Designing an antibody Fv against an Entamoeba dispar CNH domain-containing protein

The target, possibly a single domain of this protein: MDNDDRFNQVNTLIRKEGITIKGYCVNDKRMICFSDNNRIIYYNIDTQESIIHTPPPLMKSAPIISIDCYEDLILTISSDFTVLVIEIETYRVFYRQVISGATKGYFLSARIFTLYSNDKTLRVIEYPDTSILGFGQRGHVDVLSNYV

The starting Fv: VH: EVQLQESGPSLVKPSQTLSLTCSVTGDSVSSSSSSWIRKFPGNKLEYMGYINRHRFLYYHPSLKSRISITRDTSKNQYYLQLNSVTTEDTATYYCARNYLDYWGQGTSVTVSS VL: DIVLTQSPATLSVTPGDSVSLSCRASQSVDTALHWYQQKSHESPRLLIKYASQLISGIPSRFSGSGSGTDFTLSINSVETEDFGMYFCQQRSGDTTTFGGGTKLEIK

Computed backbone of the complex, before any changes:
Amino acid sequence: MDNDDRFNQVNTLIRKEGITIKGYCVNDKRMICFSDNNRIIYYNIDTQESIIHTPPPLMKSAPIISIDCYEDLILTISSDFTVLVIEIETYRVFYRQVISGATKGYFLSARIFTLYSNDKTLRVIEYPDTSILGFGQRGHVDVLSNYV
Amino acid sequence: EVQLQESGPSLVKPSQTLSLTCSVTGDSVSSSSSSWIRKFPGNKLEYMGYINRHRFLYYHPSLKSRISITRDTSKNQYYLQLNSVTTEDTATYYCARNYLDYWGQGTSVTVSS
Amino acid sequence: DIVLTQSPATLSVTPGDSVSLSCRASQSVDTALHWYQQKSHESPRLLIKYASQLISGIPSRFSGSGSGTDFTLSINSVETEDFGMYFCQQRSGDTTTFGGGTKLEIK
Repeated sequence: MDNDDRFNQVNTLIRKEGITIKGYCVNDKRMICFSDNNRIIYYNIDTQESIIHTPPPLMKSAPIISIDCYEDLILTISSDFTVLVIEIETYRVFYRQVISGATKGYFLSARIFTLYSNDKTLRVIEYPDTSILGFGQRGHVDVLSNYV
Repeated sequence: EVQLQESGPSLVKPSQTLSLTCSVTGDSVSSSSSSWIRKFPGNKLEYMGYINRHRFLYYHPSLKSRISITRDTSKNQYYLQLNSVTTEDTATYYCARNYLDYWGQGTSVTVSS
Repeated sequence: DIVLTQSPATLSVTPGDSVSLSCRASQSVDTALHWYQQKSHESPRLLIKYASQLISGIPSRFSGSGSGTDFTLSINSVETEDFGMYFCQQRSGDTTTFGGGTKLEIK
């Protein structure tokens, strides 16, 4: 069973609760979904259990439009172009920037992700290891143009 | 089975540094995470901070000027350092997995002259 | 910080009674509220995650409910092994906080 099939199963189960799922990412044994009402759904593939969660205030200001995961990290982009890297389940923030036009993002590693923008640019962003309250200071930017 | 075991001194003098070790069996610290929690006299629990598998850190704001959490993958251990302790740091100290589903047995530390 | 207020501070009951323990958050934590039991001279043990999800191996007499700011841990027909401290804990913000605890003791 591929992840699009699993997503459709989760979406069918969750629609009974008035929630429409917009997209997902998979981290080993978990599918992390986002909804049209700015909820996060954690779905355990092995146990088929799900948790519907309203994210903390940092994620509530605009709907999530893109999600990617890497191990215990999620990368979200919101419709206001807020880009976040967050630890799953704790929602602790390790990267936060507004990057105008950002539409999709994907991890390359725990410390590097790519961003695609509506102007067809590709950014490769490295965010620093921080020993302070979960904020990356900078870490970026190599900007590469890409055609979508 | 994952097991965590705290060790370190039971008595520390004020102004000194408290150093604790969390030894892990049944899991690798290179692919896991650890939290430190303490329980004060009177049963109050305080979450102190964590280190995750990517060595990302979180420290409680009230402790961030004094706390250090590290790990050594070759010894399969996590470490807590708390600088400049006072009698108010007297507590039982626990290490636990980041999601707090497995806890060590705890180690009692008294800060007294 | 999100403050968790547990009530009552102490609850004295006879084995066989059914009880409910309250945890109230100062702001919404949605369902990111977890319950722990700690008996004397033991480490805390996770009972319930995400308000209502019973942890494998925990007796079915334990259950949890609530979302937002008001949460309840229920124990149906308390057994002698259930006496001890109960803590709620949240992980919805930048910090993790615990409630002050409820002591469940024999009457």

Antibody residues carry H: for the heavy chain or L: for the light chain, target residues have no prefix, and numbering is sequential along each chain. All structures are modeled, so the effects on binding are estimates that no experiment has tested.

The site spans several strands and loops. At the start, CDR-H2 covers L73, F94, A110 and Y127, with polar contacts to E71 and E87. CDR-H3 meets E87 and E89, while the light chain reaches I51, H53, T54, E89 and R92. Each trial makes replacements in the best design so far, the current lead.

Is H:Y59F + L:Y50H + L:S92N a gain, a loss, or neutral for predicted binding? Neutral, so the starting design stays. In CDR-L2, the smaller L:H50 still rests against H53 but gives up the tyrosine's packing on I51 and hydrogen bond to E89. The other two positions hardly reach the target before or after. New packing of L:R91 on T90 may offset the losses, although that arginine also approaches the like charge of R92.

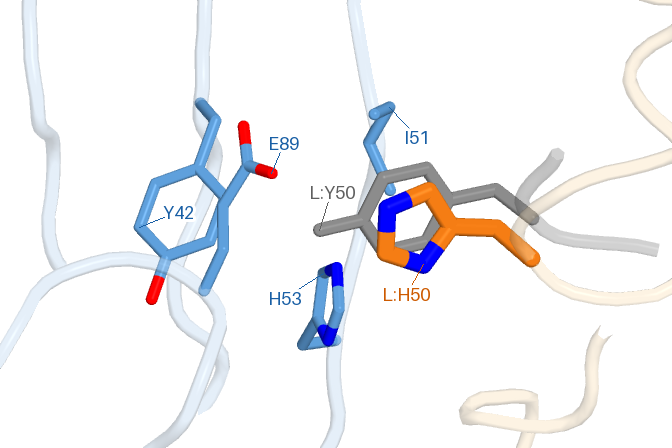
L:Y50H, with the old side chain gray, the new one orange, and target residues Y42, I51, H53 and E89 blue. Dashes in these pictures mark polar contacts in a single prediction; the discussion ignores those that don't recur across predictions.

Does H:L57S + H:Y58Q + L:D30T improve complementarity with the target? No, predicted binding is about unchanged, and the replacements are dropped. The pose shifts, and CDR-L1 position L:30 trades hydrogen bonds with T54 for packing on P56 and P57. H:Q58 bonds to the V93 backbone where tyrosine lay against R92, and H:S57 lets go of S131. These exchanges appear to cancel.

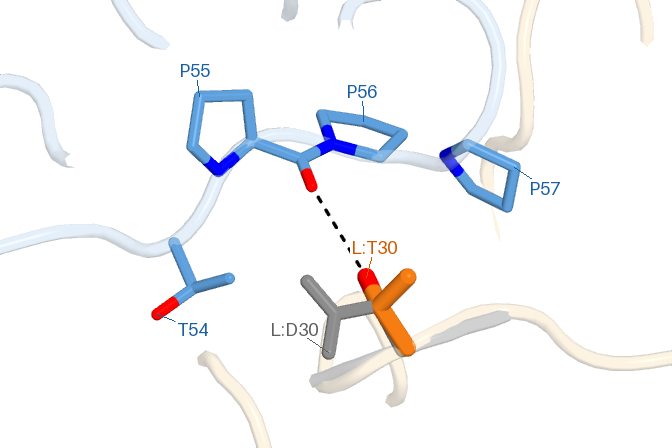
L:D30T near T54, P56 and P57, with the old binder laid onto the new pose.

Weaker or stronger in prediction: the binder with H:F56H + H:N98Q + H:Y99L? Neither, and the current lead stands. H:H56 keeps a ring against L73, F94 and Y127 and adds a hydrogen bond to the A110 backbone. In CDR-H3, H:Q98 preserves the bond to E87 and reaches T90, while H:L99 loses contact with E89.

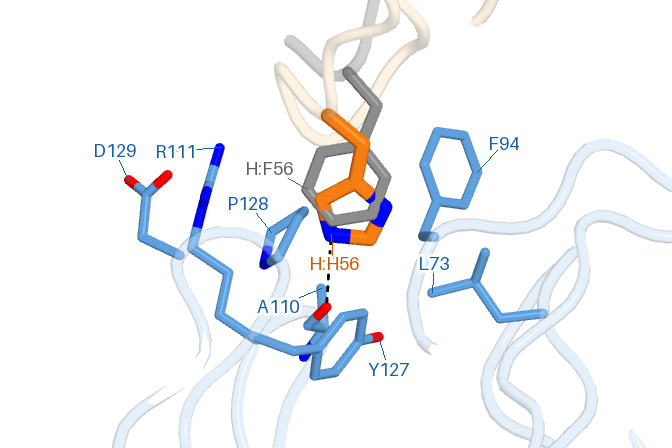
H:F56H among L73, F94, A110, Y127 and P128.

Is H:Y50L + H:R55Y + L:R91K a predicted gain, loss, or tie? A loss, and it is discarded. The variant cannot be placed reliably on the target, so only the old contacts offer clues. H:Y50 hydrogen-bonds to E87 and lies against R92 and F94, whereas both arginines merely graze the surface. Leucine has neither ring nor hydroxyl, making H:Y50L a plausible but unproven cause.

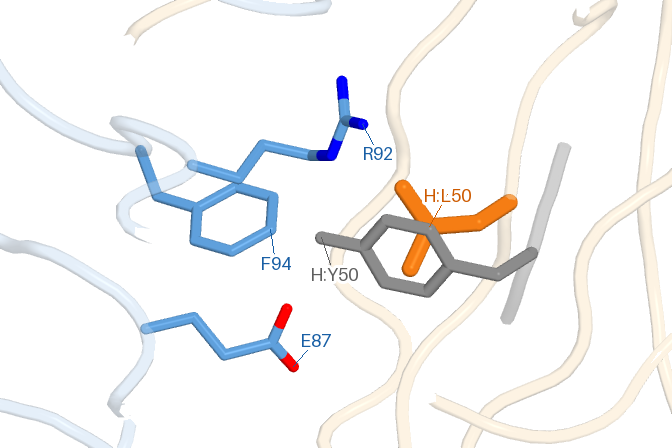
H:Y50L beside E87, R92 and F94.

Does H:L57A + L:D30R + L:A32Y improve the fit? No, predicted binding is far worse, and the current lead stays. No dependable pose emerges. L:D30R puts a long positive side chain in place of the short acid bonded to T54, L:A32Y adds a large ring near H53, and H:L57A shortens the side chain touching S131. Crowding at CDR-L1 is one possible explanation.

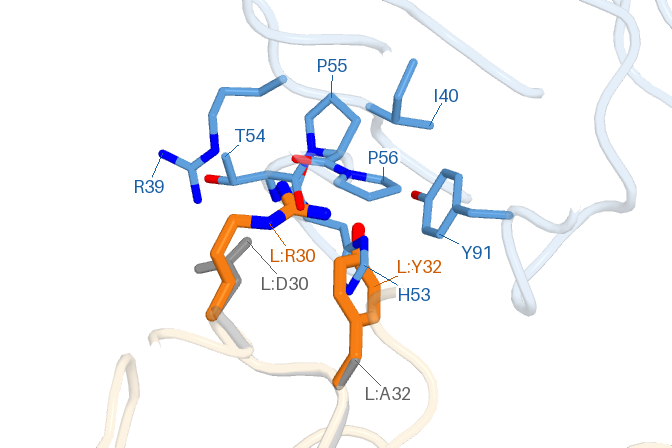
L:D30R + L:A32Y near H53, T54, P56 and Y91, with the variant laid onto the earlier pose.

Is the binder with H:F56L + L:Q53E expected to be weaker or stronger? Stronger, and it becomes the current lead. H:L56 retains the packing on L73, F94, R111 and Y127 and adds P128, suggesting that a branched aliphatic side chain suits this largely hydrophobic patch. L:E53 has no steady contact here, though its contribution cannot be separated. Elsewhere, H:Y99 gains T90, L:Y50 exchanges I51 for Y91, and H:R55 gains a backbone hydrogen bond with R111, while the bonds from H:H54 to E71 and H:N98 to E87 disappear.

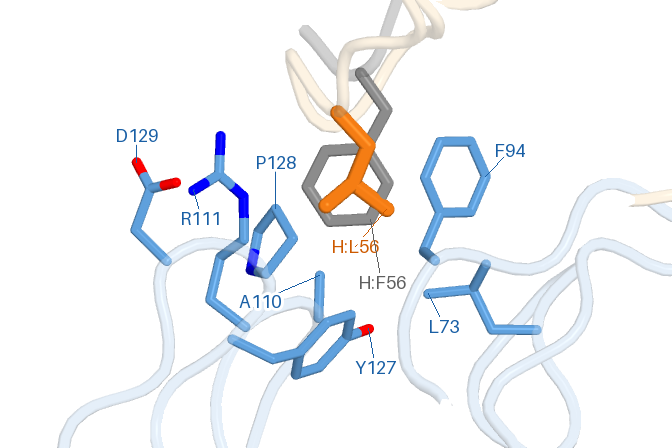
H:F56L among L73, F94, R111, Y127 and P128.

Does H:H54W + H:L57F count as a gain, a loss, or neutral for modeled binding? A loss, so neither replacement is kept. H:W54 covers Y70, E71, L73 and A110 as histidine does but lacks its hydrogen bond to D72. Neighboring H:R55 also loses its backbone bond with R111, and H:57 only brushes F94 either way. The added bulk seems to cost polar contacts without finding new partners.

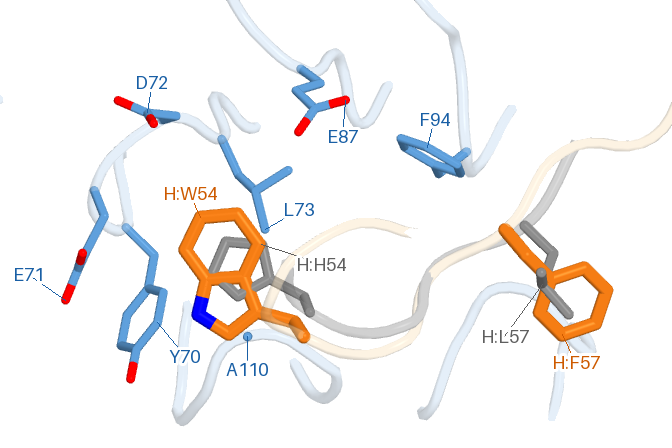
H:H54W + H:L57F with Y70, E71, D72, L73, F94 and A110.

Does H:L100G + L:D30G + L:A32V make the interface more complementary? Yes, predicted binding improves greatly, and this becomes the current lead. Going into this trial, L:D30 only skims M59, so it has little to lose. Glycine lies lightly along T54 to P57, and L:V32 packs against Y91 where alanine met P56. L:T31 gains a backbone-to-backbone hydrogen bond with T54, perhaps because glycine lets the loop settle closer. H:100 has no steady contact in either form, yet new bonds join H:Y99 to E87 and H:Y50 to R92. No single replacement can take the credit.

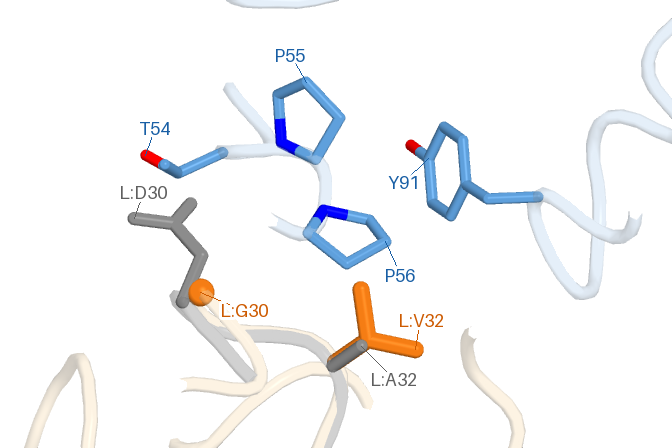
L:A32V + L:D30G near T54, P55, P56 and Y91, with the old binder laid onto the new pose.

Weaker or stronger, as modeled: the binder with H:R55G + H:D101A + L:R91S? Stronger, and all three enter the current lead. H:D101A removes a negative charge close to E89, which probably relieves repulsion. In CDR-L3, L:S91 stays against T90 but forfeits the arginine's salt bridge to E89, and H:G55 loses a backbone bond with R111. A design can thus advance while shedding attractive contacts.

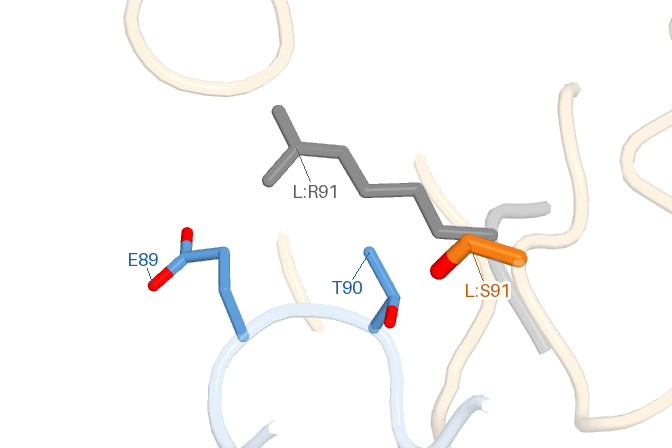
L:R91S beside E89 and T90.

Is H:G55D + H:L56Y a gain, a loss, or neutral for predicted binding? A loss, and the pair is set aside. H:Y56 touches the same residues as leucine and adds hydrogen bonds to Y127 and the A110 backbone, while H:H54 gains one to E71. H:D55, like glycine, scarcely meets R111. The contacts do not explain the decline, though burying a hydroxyl or losing glycine's flexibility could carry a cost.

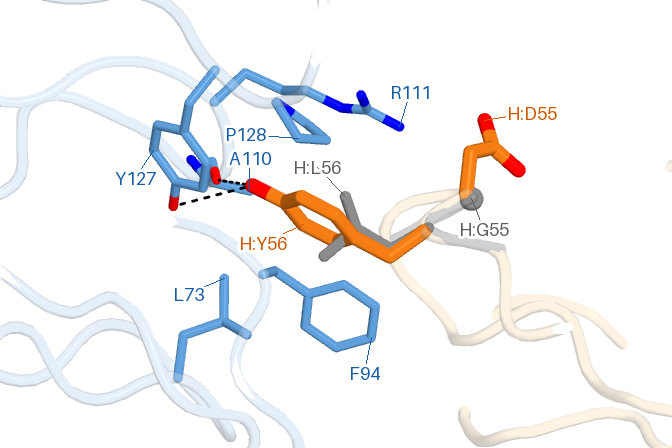
H:L56Y + H:G55D with L73, F94, A110, R111 and Y127.

Does H:Y50V + H:L56K + L:T31V improve the match to the target? No, predicted binding worsens sharply, and nothing is carried forward. Without a trustworthy pose, the reasons are inferred. H:V50 cannot reproduce the tyrosine's hydrogen bonds to E87, T90 and R92. H:K56 would bring a positive charge into a hydrophobic patch beside R111, and L:V31 lacks the threonine hydroxyl near the T54 backbone.

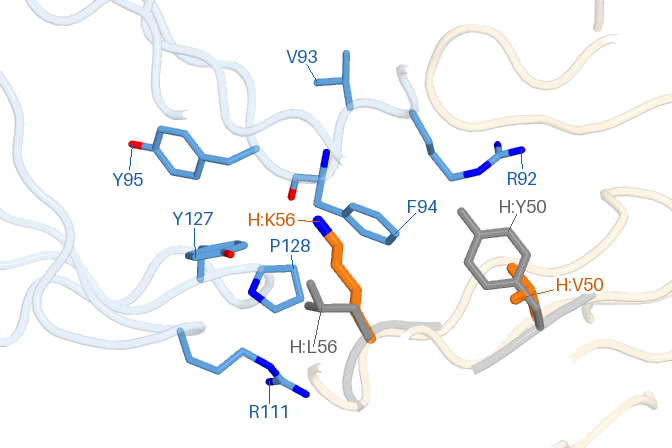
H:L56K + H:Y50V near R92, F94, R111 and Y127, with the variant laid onto the earlier pose.

Is the binder with H:H54Y + L:S91L predicted to be weaker or stronger? Neither, so the current lead remains. H:Y54 keeps the histidine's packing and hydrogen-bonds to E71 and the D72 backbone. Those polar links may be why it is tolerated better than tryptophan. L:L91 meets T90 just as serine does, while L:S92 slips off P56.

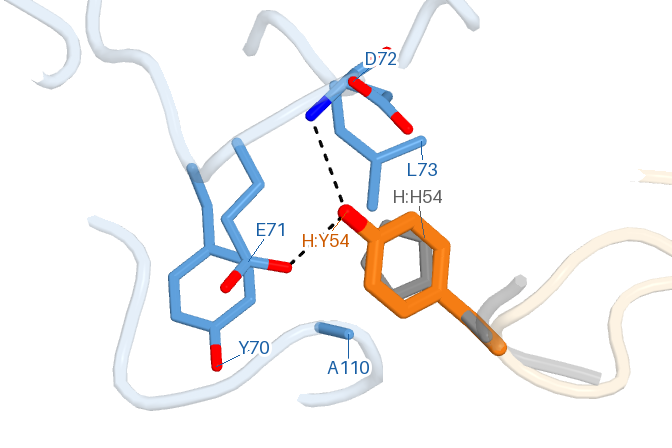
H:H54Y among Y70, E71, D72, L73 and A110.

Is H:Y99F + L:T31F a computed gain, loss, or tie? A tie, and it is not adopted. H:F99 loses the hydroxyl's bond to E87 but keeps its ring against E87, E89 and T90. L:F31 trades bonds with the T54 backbone for packing on Y42, H53, P56 and Y91. Nearby, L:Y50 and L:E53 lose their hold on H53, and L:K49 forms a salt bridge with E89 but nears the positive R30. The changes apparently balance.

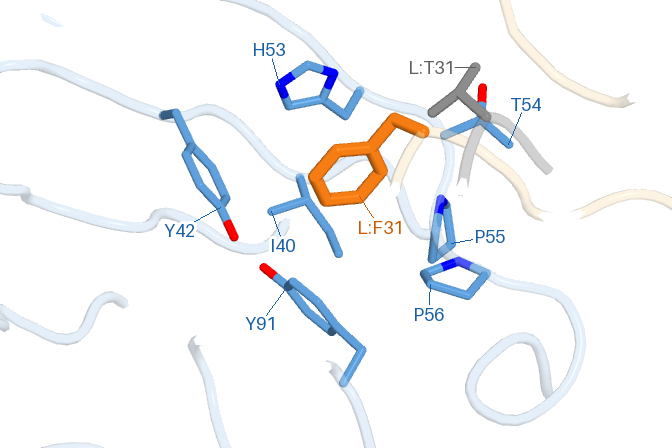
L:T31F with Y42, H53, T54, P56 and Y91.

Does H:R53T + L:S28H + L:G93K improve complementarity? No, expected binding falls steeply, and the current lead holds. The variant has no reliable pose. Threonine cannot replace the salt bridge from H:R53 to E71. Larger side chains may also disturb the packing of L:S28 on P57 and the backbone bond between L:G93 and R92.

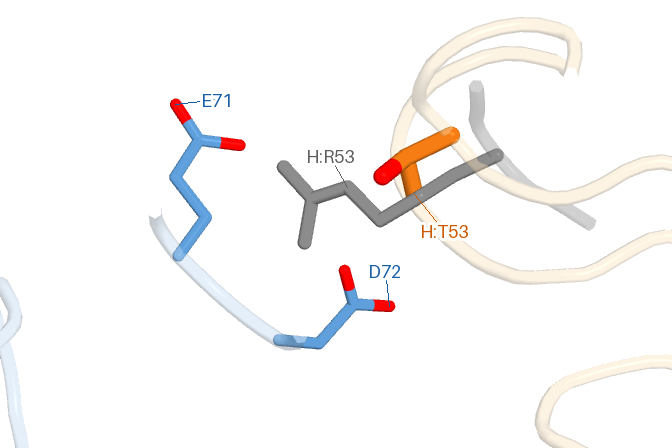
H:R53T beside E71 and D72.

Weaker or stronger in prediction: the binder with H:R53K + H:Y99S + L:S92Y? Weaker, so it is left behind. H:K53 preserves the salt bridge to E71, and L:Y92 reaches M59 as well as P56. The small H:S99, however, loses its hold on E87, E89 and T90, which phenylalanine largely retains. That lost packing may matter, although leucine is tolerated here in the starting background. The bond from H:Y50 to R92, the backbone pairing of L:T31 with T54 and the contact of L:S28 with P57 also go.

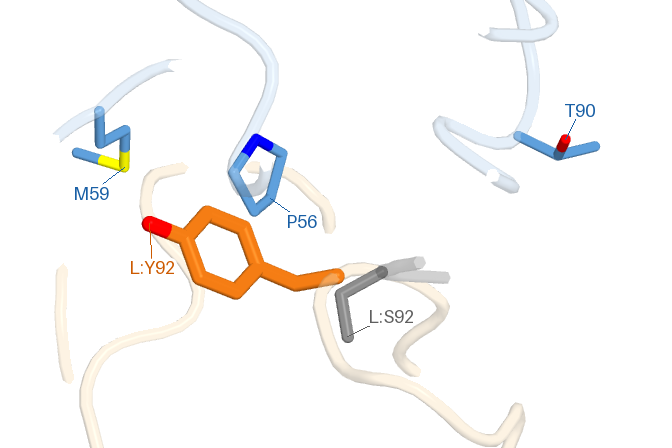
L:S92Y with P56, M59 and T90.

The best design overall carries H:R55G + H:F56L + H:L100G + H:D101A + L:D30G + L:A32V + L:Q53E + L:R91S. It is predicted to bind far better than the start, and its interface is modeled with confidence.

Its sequence: VH: EVQLQESGPSLVKPSQTLSLTCSVTGDSVSSSSSSWIRKFPGNKLEYMGYINRHGLLYYHPSLKSRISITRDTSKNQYYLQLNSVTTEDTATYYCARNYGAYWGQGTSVTVSS VL: DIVLTQSPATLSVTPGDSVSLSCRASQSVGTVLHWYQQKSHESPRLLIKYASELISGIPSRFSGSGSGTDFTLSINSVETEDFGMYFCQQSSGDTTTFGGGTKLEIK

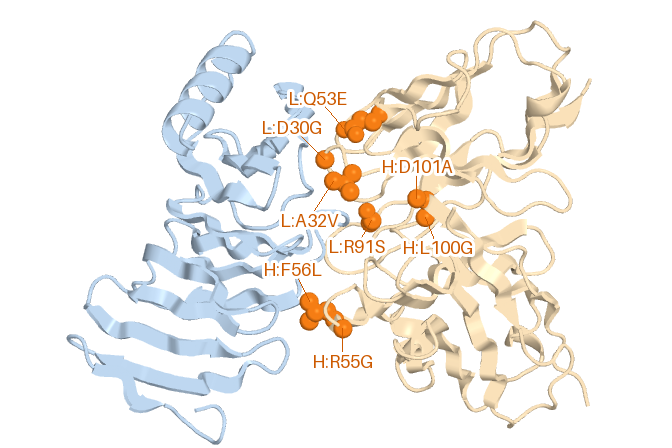
The final complex, with the target pale blue, the binder pale orange, and side chains that differ from the start as orange spheres.

The predictions favor an interface built on CDR-H2. They keep tyrosine at H:50 for E87, T90, R92 and F94, asparagine at H:52 for E87, and a positive charge at H:53 for E71. Histidine or tyrosine suits H:54 beside D72, and leucine suits H:56 on the patch around L73, F94 and Y127. In CDR-H3, they favor an aromatic ring at H:99 in the final setting, followed by small, uncharged residues.

On the light chain, they favor glycine at L:30 and valine at L:32, flanking the bonds from L:T31 to T54. L:Y50 and L:E53 meet H53, while L:G93, L:D94 and L:T96 hydrogen-bond to R92. They argue against aliphatic replacements at H:50, lysine at H:56, tryptophan at H:54, an acid next to E89, loss of the E71 salt bridge, and bulk at both L:30 and L:32. Because every trial combines replacements, each of these single-position preferences remains an inference.